# Antibody variants against DNA-invertase Hin

## The surface and the starting design

The antibody covers a patch where a helix, the loop after it and the strand that follows lie side by side, with the start of the target chain at one edge. The patch is mixed: greasy side chains sit among acidic, basic and amide-bearing ones, and the loop and strand offer exposed backbone for hydrogen bonding. The target is DNA-invertase Hin, from Bacillota, and the chain used here may be only one domain of it. Hin belongs to a family of recombinases that flip segments of DNA.

Both the structures and the verdicts on binding are computed, the verdicts resting on how good each modelled interface looks; nothing here is measured.

Target sequence: MSKIGYIRVSTEHQETARQQEIMCDYQVDRIFSEKLSGANTDRPQFRAMLDYVREGDTLYVESISRLGRSTKDLLNIIDTLTEKGVCLCQ

Starting design, an antibody Fv with heavy and light variable domains: VH: QVQLQQSDAELVKPGASVKISCKASGYDFGQFGMHWAKQKPEQGLEWIGYIIIELGLAKYNEKFKGKATLTADKSSSTAYMQLNSLTSEDSAVYFCKRSYRDHWGQGTTLTVSS VL: DIQMTQSPASLSVSVGETVTITCRASENINNRLAWYQQKQGKSPQLLVYAASKLADGVPSRFSGSGSGTQYSLKINSLQSEDFGSYYCQHAYKLPQTFGGGTRLEIK

Computed backbone of the complex, before any changes:
Amino acid sequence: MSKIGYIRVSTEHQETARQQEIMCDYQVDRIFSEKLSGANTDRPQFRAMLDYVREGDTLYVESISRLGRSTKDLLNIIDTLTEKGVCLCQ
Amino acid sequence: QVQLQQSDAELVKPGASVKISCKASGYDFGQFGMHWAKQKPEQGLEWIGYIIIELGLAKYNEKFKGKATLTADKSSSTAYMQLNSLTSEDSAVYFCKRSYRDHWGQGTTLTVSS
Amino acid sequence: DIQMTQSPASLSVSVGETVTITCRASENINNRLAWYQQKQGKSPQLLVYAASKLADGVPSRFSGSGSGTQYSLKINSLQSEDFGSYYCQHAYKLPQTFGGGTRLEIK
């Protein structure tokens, strides 16, 4: 059972200090960090994270509602995590 | 293969500071946390704190706040622990440990002697 | 802070015997418990994680069990290389804490 973090960063500006404190308080074991640019919408780290997580793991994200590009995309992501037995937390 | 290589044993005087290093190899250093622990001879282990390498953000056992400072340098894949205002109570073996599947460094012996 | 009460503090046993070491948490730690073996002069090595999952390369004579506040490490058919110290540790919330340790000596 591992605690996995997924974060998205745009350039040097990172999550707020509060969000960073929450990640540290969760004692995440591994962090997948996505670098976002205006031209690139590919999420290779998110895909790697989905392949990495296993039954009993807890996935921490900064915002559940922003995980998907659309409501349908978000529901598919949640279904995938549920089928793997992964707990999704914010 | 994952390896954590710690710096050599230190002999220092009371009141000094020391910086122990923990160099990582065999994995993506920035994606994991690093824990530090203290072990005195013939005694148990104490958890000092933990740093999220990606964020450079640390949390400490209250007992070690002000005593220990955890940092990391992603470019050299090295985690550091600085211990300040050393006393004989700080004489111990100090370990670094990766946050996932618990790979440990070999330990660094610190002797504080007047 | 969560207190981890480990027992026994020491044990003297013969090769081939079965040993059980216990660890009690002062509150529920939700299976966030690890067991370590430490041989003299060496760093600790992970035996069990998540209360019951064996780490890679650990012999099947080791097993972990328990839930809530009560956890155990069992060593079946003890071998001479199993002597040393054993520690439990929780990783449920900050600060993480270790049990006081068990020194296992071979007769």

Residues are numbered sequentially along each chain, so the antibody numbers do not follow a standard antibody scheme.

In the starting model, the heavy chain does most of the work. Its CDR-H1 runs along target Arg30 and Ile31, with Gln31 and Phe32 in contact. Its CDR-H2 lies over the helix: Tyr50, Ile52, Leu55, Leu57 and Lys59 reach target residues between Gln20 and Val28, and Glu54 hydrogen-bonds to target Ser33. In CDR-H3, Ser99 and Tyr100 meet target Asp29. The light chain adds Arg32 beside target Lys3, and Leu94 and Gln96 at target Gln27.

Each mutant below is compared with the working design, meaning the best version so far.

## Heavy-chain Tyr50Thr

The Tyr50Thr mutant is expected to be a weaker binder, and the working design stays as it is. Heavy-chain Tyr50, in CDR-H2, rests against target Cys24 and Gln27, and its side chain hydrogen-bonds to the backbone of target Val28. The model does not place Thr50 confidently, so no replacement contacts can be claimed. Threonine keeps a hydroxyl but has no aromatic ring, and is probably too small to cover the same ground.

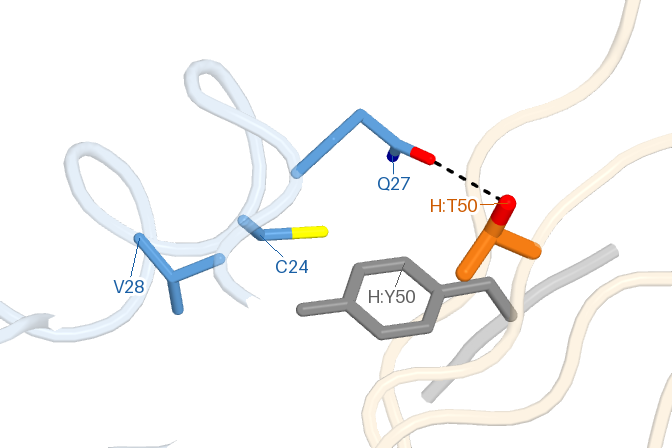
Heavy-chain Tyr50Thr near target Cys24, Gln27 and Val28, with the old side chain in gray, the new one in orange and the target's residues in blue. These views use one predicted model apiece and draw its polar contacts as dashes; some don't hold up in repeat predictions, and the text doesn't count them.

## Light-chain Tyr92Gln

With light-chain Tyr92Gln, predicted affinity stays about level, and the replacement is not carried forward. Tyr92, in CDR-L3, makes only slight contact with target Lys3 and Gln27. In the mutant, the backbone of Gln92 hydrogen-bonds to target Lys3, while heavy-chain Tyr100 no longer rests against target Asp29. The tyrosine has little contact to lose, which may be why a smaller polar residue makes no clear difference.

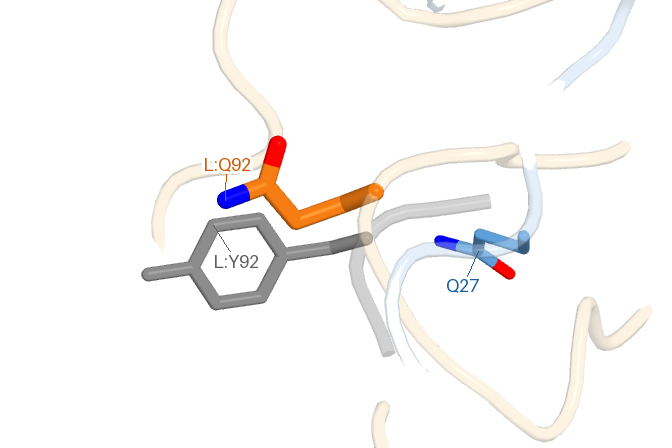
Light-chain Tyr92Gln, shown with target Gln27.

## Light-chain Gln96Phe

The Gln96Phe mutant underperforms the working design in silico, so glutamine stays. Light-chain Gln96, in CDR-L3, hydrogen-bonds to target Gln27, one amide side chain facing another. Phe96 has no confidently modelled position against the target. Its ring cannot form that hydrogen bond, and the loss of a polar partner for target Gln27 is a likely reason for the weaker prediction.

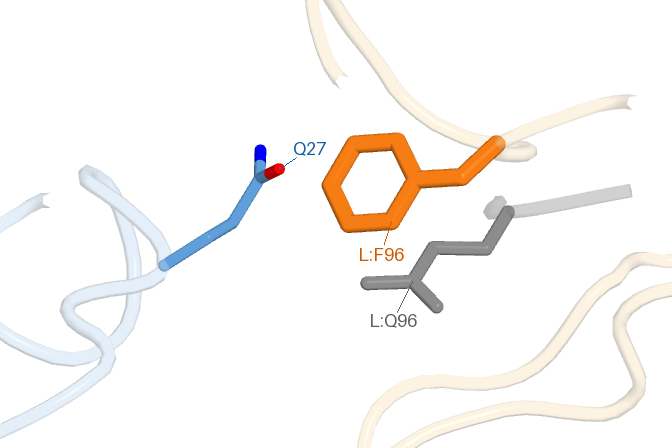
Light-chain Gln96Phe, shown with target Gln27.

## Heavy-chain Gly33Arg

Predicted affinity decreases when heavy-chain Gly33 becomes arginine, and the working design is unchanged. Gly33 lies in CDR-H1, where it has only marginal contact with target Asp29. An arginine might be hoped to pair with that acidic residue, but the model gives no reliable placement for it. Glycine has no side chain, so the likeliest problem is sheer bulk introduced where the two proteins already lie close.

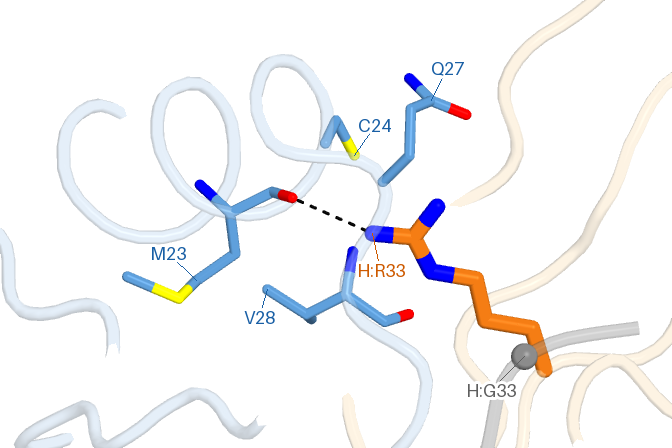
Heavy-chain Gly33Arg, shown with target Met23, Cys24, Gln27 and Val28.

## Heavy-chain Gln31Leu

The Gln31Leu mutant is expected to be a weaker binder than the working design, which keeps its glutamine. Heavy-chain Gln31, in CDR-H1, is among the busiest residues in the interface. It hydrogen-bonds to target Arg30 and Gln45, lies against Arg30, and shares a backbone-to-backbone hydrogen bond with target Ile31. Leu31 is not confidently placed. Leucine is similar in size but cannot hydrogen-bond through its side chain, which leaves polar target residues without a partner and plausibly accounts for the drop.

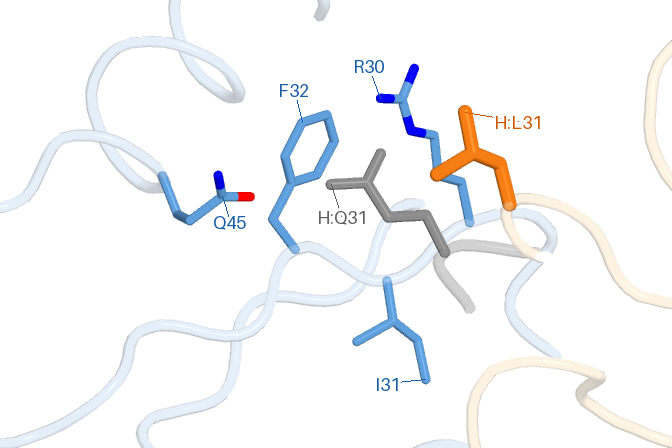
Heavy-chain Gln31Leu, shown with target Arg30, Ile31, Phe32 and Gln45.

## Light-chain Tyr92Phe

Light-chain Tyr92Phe performs about as well as the working design in silico, and is not adopted. The replacement removes only the hydroxyl of Tyr92 and keeps the ring. Contact with target Lys3 and Gln27 is slight before and equally slight after. The hydroxyl therefore seems to contribute little here, in keeping with the similar result for glutamine at this position.

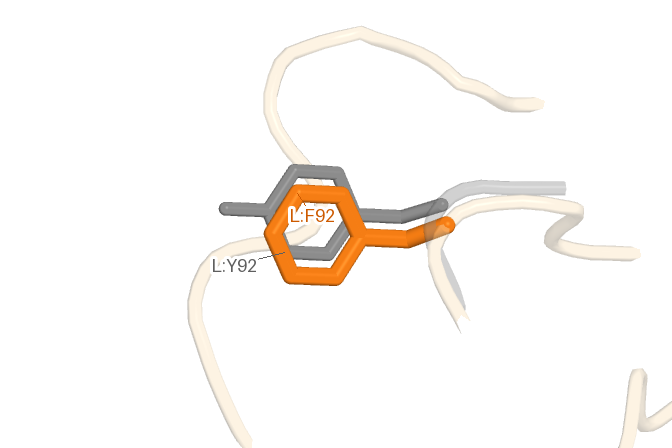
Light-chain Tyr92Phe, with no target residue close enough to be drawn.

## Heavy-chain Arg101Val

The Arg101Val mutant outperforms the working design in silico and takes its place. The contacts at the position itself do not explain this: in CDR-H3, neither Arg101 nor Val101 holds a steady contact with the target. Changes appear nearby instead. The side chain of heavy-chain Tyr50 gains a hydrogen bond to the backbone of target Gln27, and heavy-chain Leu55 now also reaches target Ile31. Whether the valine causes these shifts is unclear, though it does remove a long, charged side chain that has no steady partner on the target.

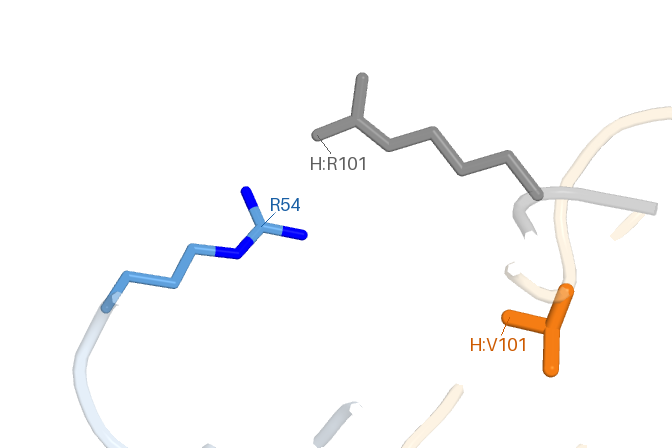
Heavy-chain Arg101Val, shown with target Arg54.

## Light-chain Leu94Ile

Exchanging light-chain Leu94 for isoleucine leaves predicted affinity about the same, and the working design keeps leucine. Both residues, in CDR-L3, lie against target Gln27. In the mutant, light-chain Gln96 also settles against Gln27, but this extra contact brings no clear gain. Leucine and isoleucine are equally greasy and nearly equal in size, so a close result is unsurprising.

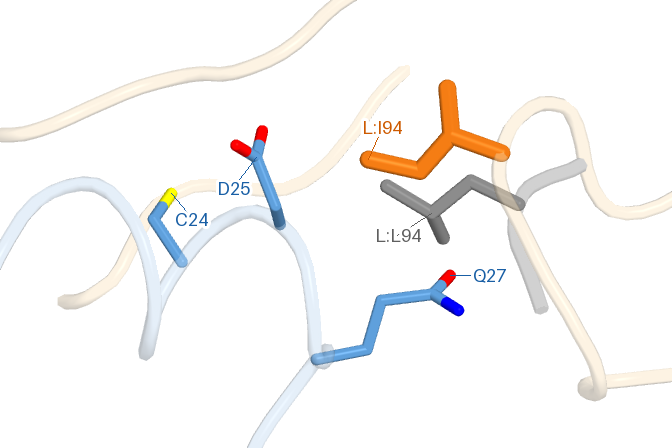
Light-chain Leu94Ile, shown with target Cys24, Asp25 and Gln27.

## Heavy-chain Ser99Asp

The Ser99Asp mutant is expected to be a far weaker binder, and serine is retained. Heavy-chain Ser99, in CDR-H3, sits against target Asp29, and its side chain hydrogen-bonds to that residue's backbone. Asp99 has no dependable position in the model. The replacement brings a negative charge towards a target residue that is itself negative, so repulsion is the natural suspect.

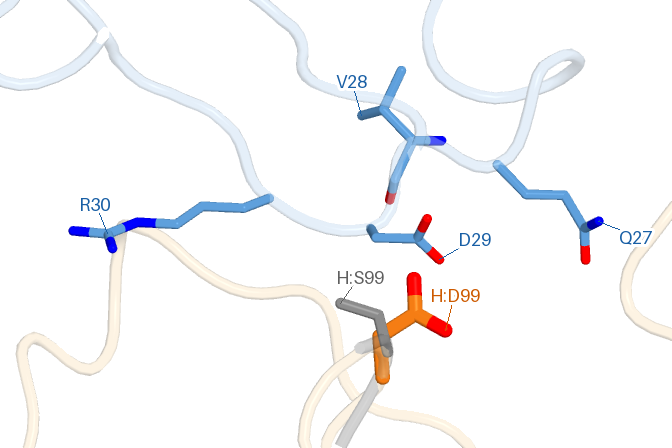
Heavy-chain Ser99Asp, shown with target Gln27, Val28, Asp29 and Arg30.

## Heavy-chain Leu55Tyr

Predicted affinity decreases with heavy-chain Leu55Tyr, and the replacement is dropped. In the working design, Leu55 of CDR-H2 lies against target Gln20 and Ile31, one polar and one greasy neighbor. Tyr55 is not confidently modelled, so its new surroundings are unknown. Tyrosine is both larger than leucine and more polar, and this mutant alone cannot say which property does the harm.

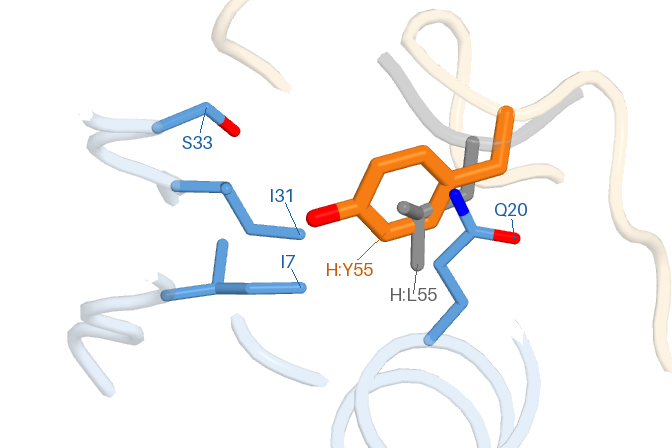
Heavy-chain Leu55Tyr, shown with target Ile7, Gln20, Ile31 and Ser33.

## Light-chain Arg32Trp

The Arg32Trp mutant is expected to be a stronger binder and becomes the working design. Light-chain Arg32, in CDR-L1, lies against target Lys3, which places two positive charges close together. Trp32 still covers Lys3 and also reaches target Met1 and Ser2. Elsewhere, the backbone of light-chain Ala91 gains a hydrogen bond to Lys3, while heavy-chain Ile52 gives up its contact with target Val28. The likely benefit is twofold: the repulsion is gone, and a broad aromatic side chain covers more of the target's first residues.

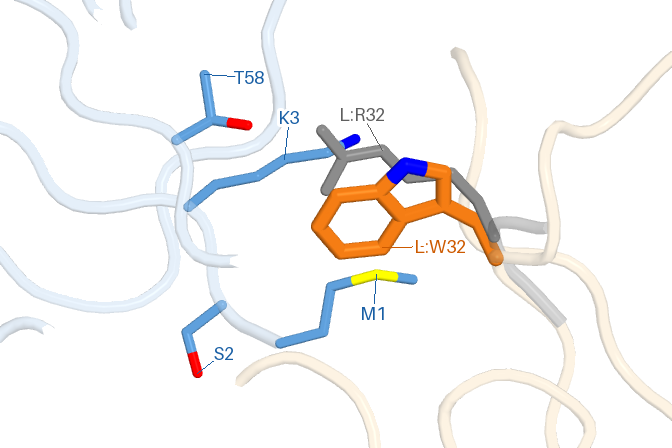
Light-chain Arg32Trp, shown with target Met1, Ser2, Lys3 and Thr58.

## Heavy-chain Leu57Phe

The Leu57Phe mutant underperforms in silico, and leucine stays in place. Its contacts would suggest otherwise. Leu57, in CDR-H2, lies against target Gln20, whereas Phe57 touches Gln20, Glu21 and Cys24. Heavy-chain Ile52 also gains target Met23 and Val28, although heavy-chain Tyr100 loses Asp29. The contacts do not account for the weaker prediction, which is a useful reminder that a longer list of neighbors need not mean a better interface.

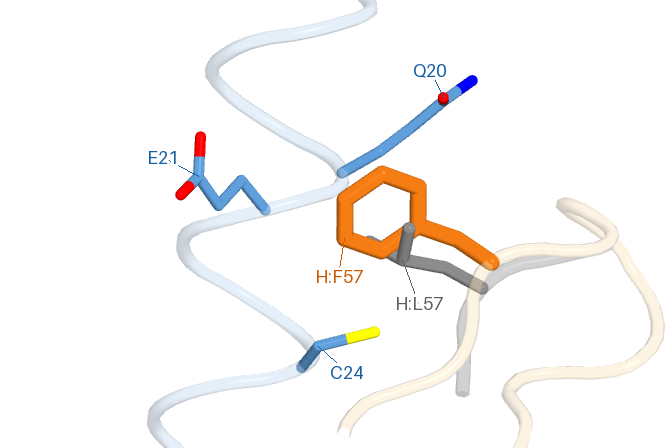
Heavy-chain Leu57Phe, shown with target Gln20, Glu21 and Cys24.

## Heavy-chain Leu55Phe

With heavy-chain Leu55Phe, predicted affinity increases, and the replacement is carried forward. Phe55 keeps the contacts of Leu55 with target Gln20 and Ile31 and adds target Ile7. The surroundings shift as well: heavy-chain Ile52 trades target Ile31 for Met23, and the side chain of heavy-chain Tyr50 loses hydrogen bonds to the backbone of target Cys24 and Gln27. The gain probably comes from a larger greasy surface beside two isoleucines. Tyrosine, which differs from phenylalanine only by its hydroxyl, is predicted to be worse than leucine here. That hints that the polar group is unwelcome, although the two were tried in different versions of the design.

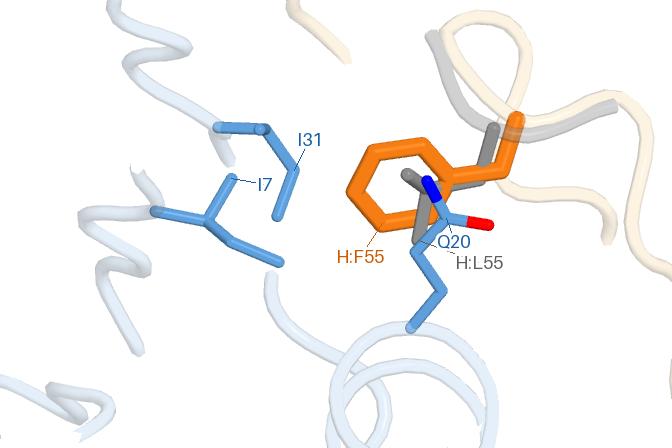
Heavy-chain Leu55Phe, shown with target Ile7, Gln20 and Ile31.

## Heavy-chain Ile52Leu

The Ile52Leu mutant outperforms its parent in silico and is the new working design. Heavy-chain Ile52, at the center of CDR-H2, lies against target Met23 and Cys24. Leu52 keeps both and adds target Val28 and Ile31. The two residues have the same number of carbons, so the difference is one of shape. Leucine's appears to suit this greasy spot better.

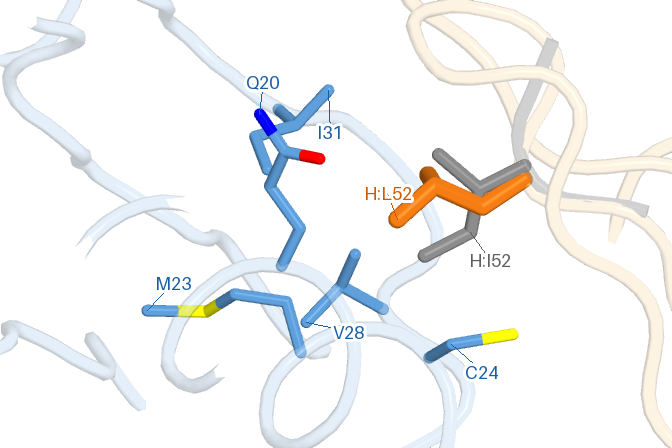
Heavy-chain Ile52Leu, shown with target Gln20, Met23, Cys24, Val28 and Ile31.

## Heavy-chain Leu52Val

Heavy-chain Leu52Val is expected to be a far weaker binder, and the leucine just adopted remains. Of the four target residues that Leu52 touches, Val52 keeps only Cys24, giving up Met23, Val28 and Ile31. Light-chain Leu94 also loses its contact with target Asp25. Valine is just as greasy but smaller, and it probably leaves the space between these residues poorly filled.

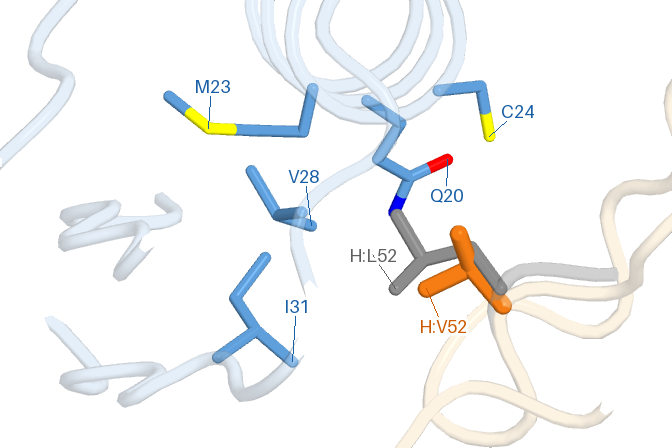
Heavy-chain Leu52Val, shown with target Gln20, Met23, Cys24, Val28 and Ile31.

## Heavy-chain Gln31Trp

Predicted affinity decreases with heavy-chain Gln31Trp, so the glutamine is kept once more. Trp31 still lies against target Arg30 and retains the backbone-to-backbone hydrogen bond with target Ile31. The hydrogen bonds to target Arg30 and Gln45 are gone, and heavy-chain Leu52 loses target Met23 and Cys24. Like leucine before it, tryptophan fails to replace the glutamine's polar contacts, and its bulk may also disturb the neighboring loop.

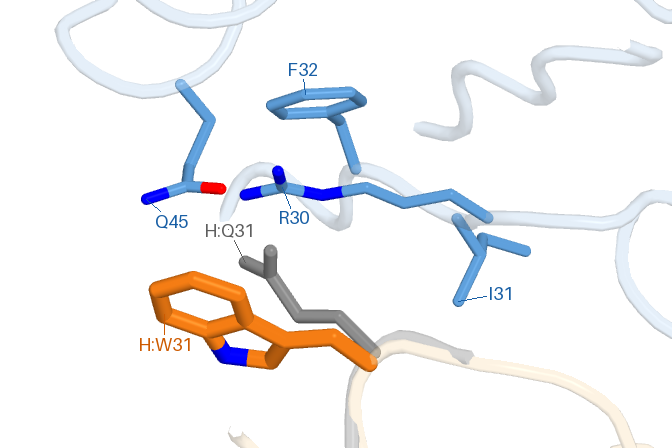
Heavy-chain Gln31Trp, shown with target Arg30, Ile31, Phe32 and Gln45.

## Heavy-chain Tyr50Ile

The Tyr50Ile mutant falls far behind the working design in silico and is rejected. Tyr50 lies against target Cys24 and Gln27, and its side chain hydrogen-bonds to the backbone of target Val28. Ile50 makes only faint contact with all three, and heavy-chain Glu54 loses target Ile31. Isoleucine is greasy where threonine is polar, yet both are predicted to be worse. What they share is the lack of tyrosine's large ring, which is probably what this position needs.

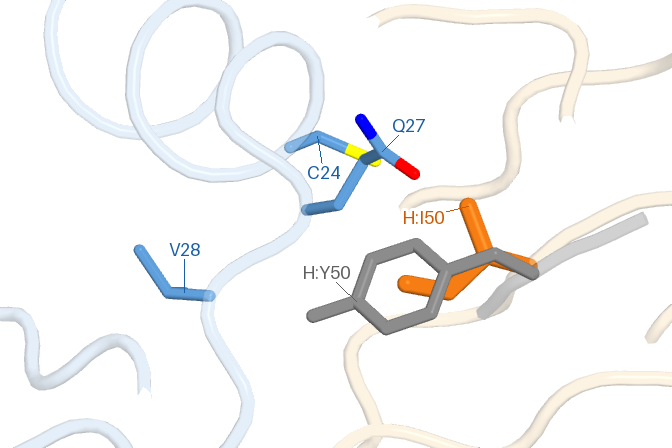
Heavy-chain Tyr50Ile, shown with target Cys24, Gln27 and Val28.

## Heavy-chain Phe32Leu

Replacing heavy-chain Phe32 with leucine gives a mutant expected to be a far weaker binder, and phenylalanine stays. Both side chains, in CDR-H1, lie against target Arg30. Around them the picture is mixed: heavy-chain Gln31 loses target Gln45 but gains a side-chain hydrogen bond to the backbone of target Ile31, heavy-chain Tyr100 reaches target Ser2, and light-chain Gln96 settles against Gln27. The contact changes alone do not explain so large a drop. One possible reason is that an aromatic ring can interact favorably with a positive charge such as Arg30's, and leucine cannot.

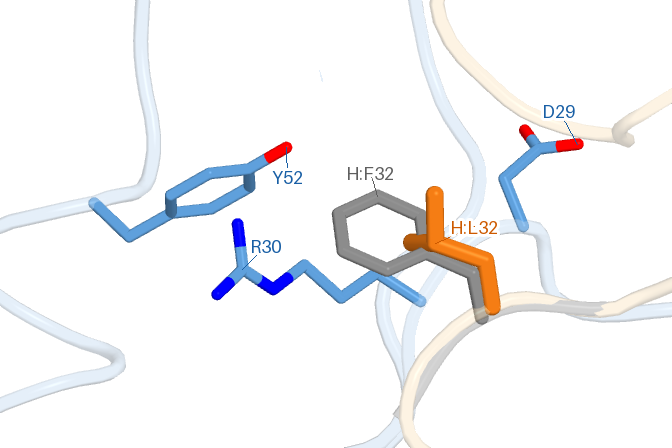
Heavy-chain Phe32Leu, shown with target Asp29, Arg30 and Tyr52.

## The final design

The best design carries heavy-chain Arg101Val/Ile52Leu/Leu55Phe and light-chain Arg32Trp. It is expected to be a far stronger binder than the starting design, and its modelled interface is a confident one.

Final design: VH: QVQLQQSDAELVKPGASVKISCKASGYDFGQFGMHWAKQKPEQGLEWIGYILIEFGLAKYNEKFKGKATLTADKSSSTAYMQLNSLTSEDSAVYFCKRSYVDHWGQGTTLTVSS VL: DIQMTQSPASLSVSVGETVTITCRASENINNWLAWYQQKQGKSPQLLVYAASKLADGVPSRFSGSGSGTQYSLKINSLQSEDFGSYYCQHAYKLPQTFGGGTRLEIK

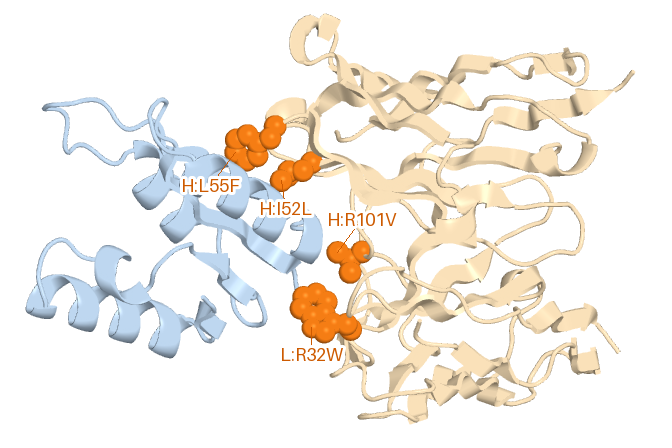
The whole final complex, with the target in pale blue, the binder in pale orange and the side chains that differ from the start as orange spheres.

## What this target wants from a binder

The predictions favor a heavy chain that carries most of the interface through CDR-H1 and CDR-H2. Over the helix and the strand beside it, they favor greasy side chains of the right size. Heavy-chain position 52 does best with leucine, ahead of isoleucine, with valine far behind leucine. Position 55 favors phenylalanine, while tyrosine looks like a poor choice. Position 57 is better left as leucine than enlarged to phenylalanine, so extra bulk is not a general remedy.

Aromatic residues are favored at heavy-chain positions 50 and 32. Tyrosine at 50 covers target Cys24 and Gln27 and reaches the backbone of Val28, and phenylalanine at 32 faces Arg30. Polar target residues want partners that can hydrogen-bond: glutamine at heavy-chain 31 for Arg30 and Gln45, and glutamine at light-chain 96 for Gln27.

Charge deserves care. The predictions count against a negative side chain at heavy-chain 99, beside target Asp29. They favor tryptophan over arginine at light-chain 32, beside target Lys3, and valine over arginine at heavy-chain 101, although the contacts leave that last preference unexplained. Heavy-chain Lys59, which was never varied, forms salt bridges with target Glu21 and Asp25 and seems worth keeping. Heavy-chain Gly33 is best left small.

Light-chain positions 92 and 94 look tolerant of the replacements tried, so they offer some freedom but little evident gain. Position 92, however, was tested only before tryptophan arrived at light-chain 32, and its tolerance may not carry over.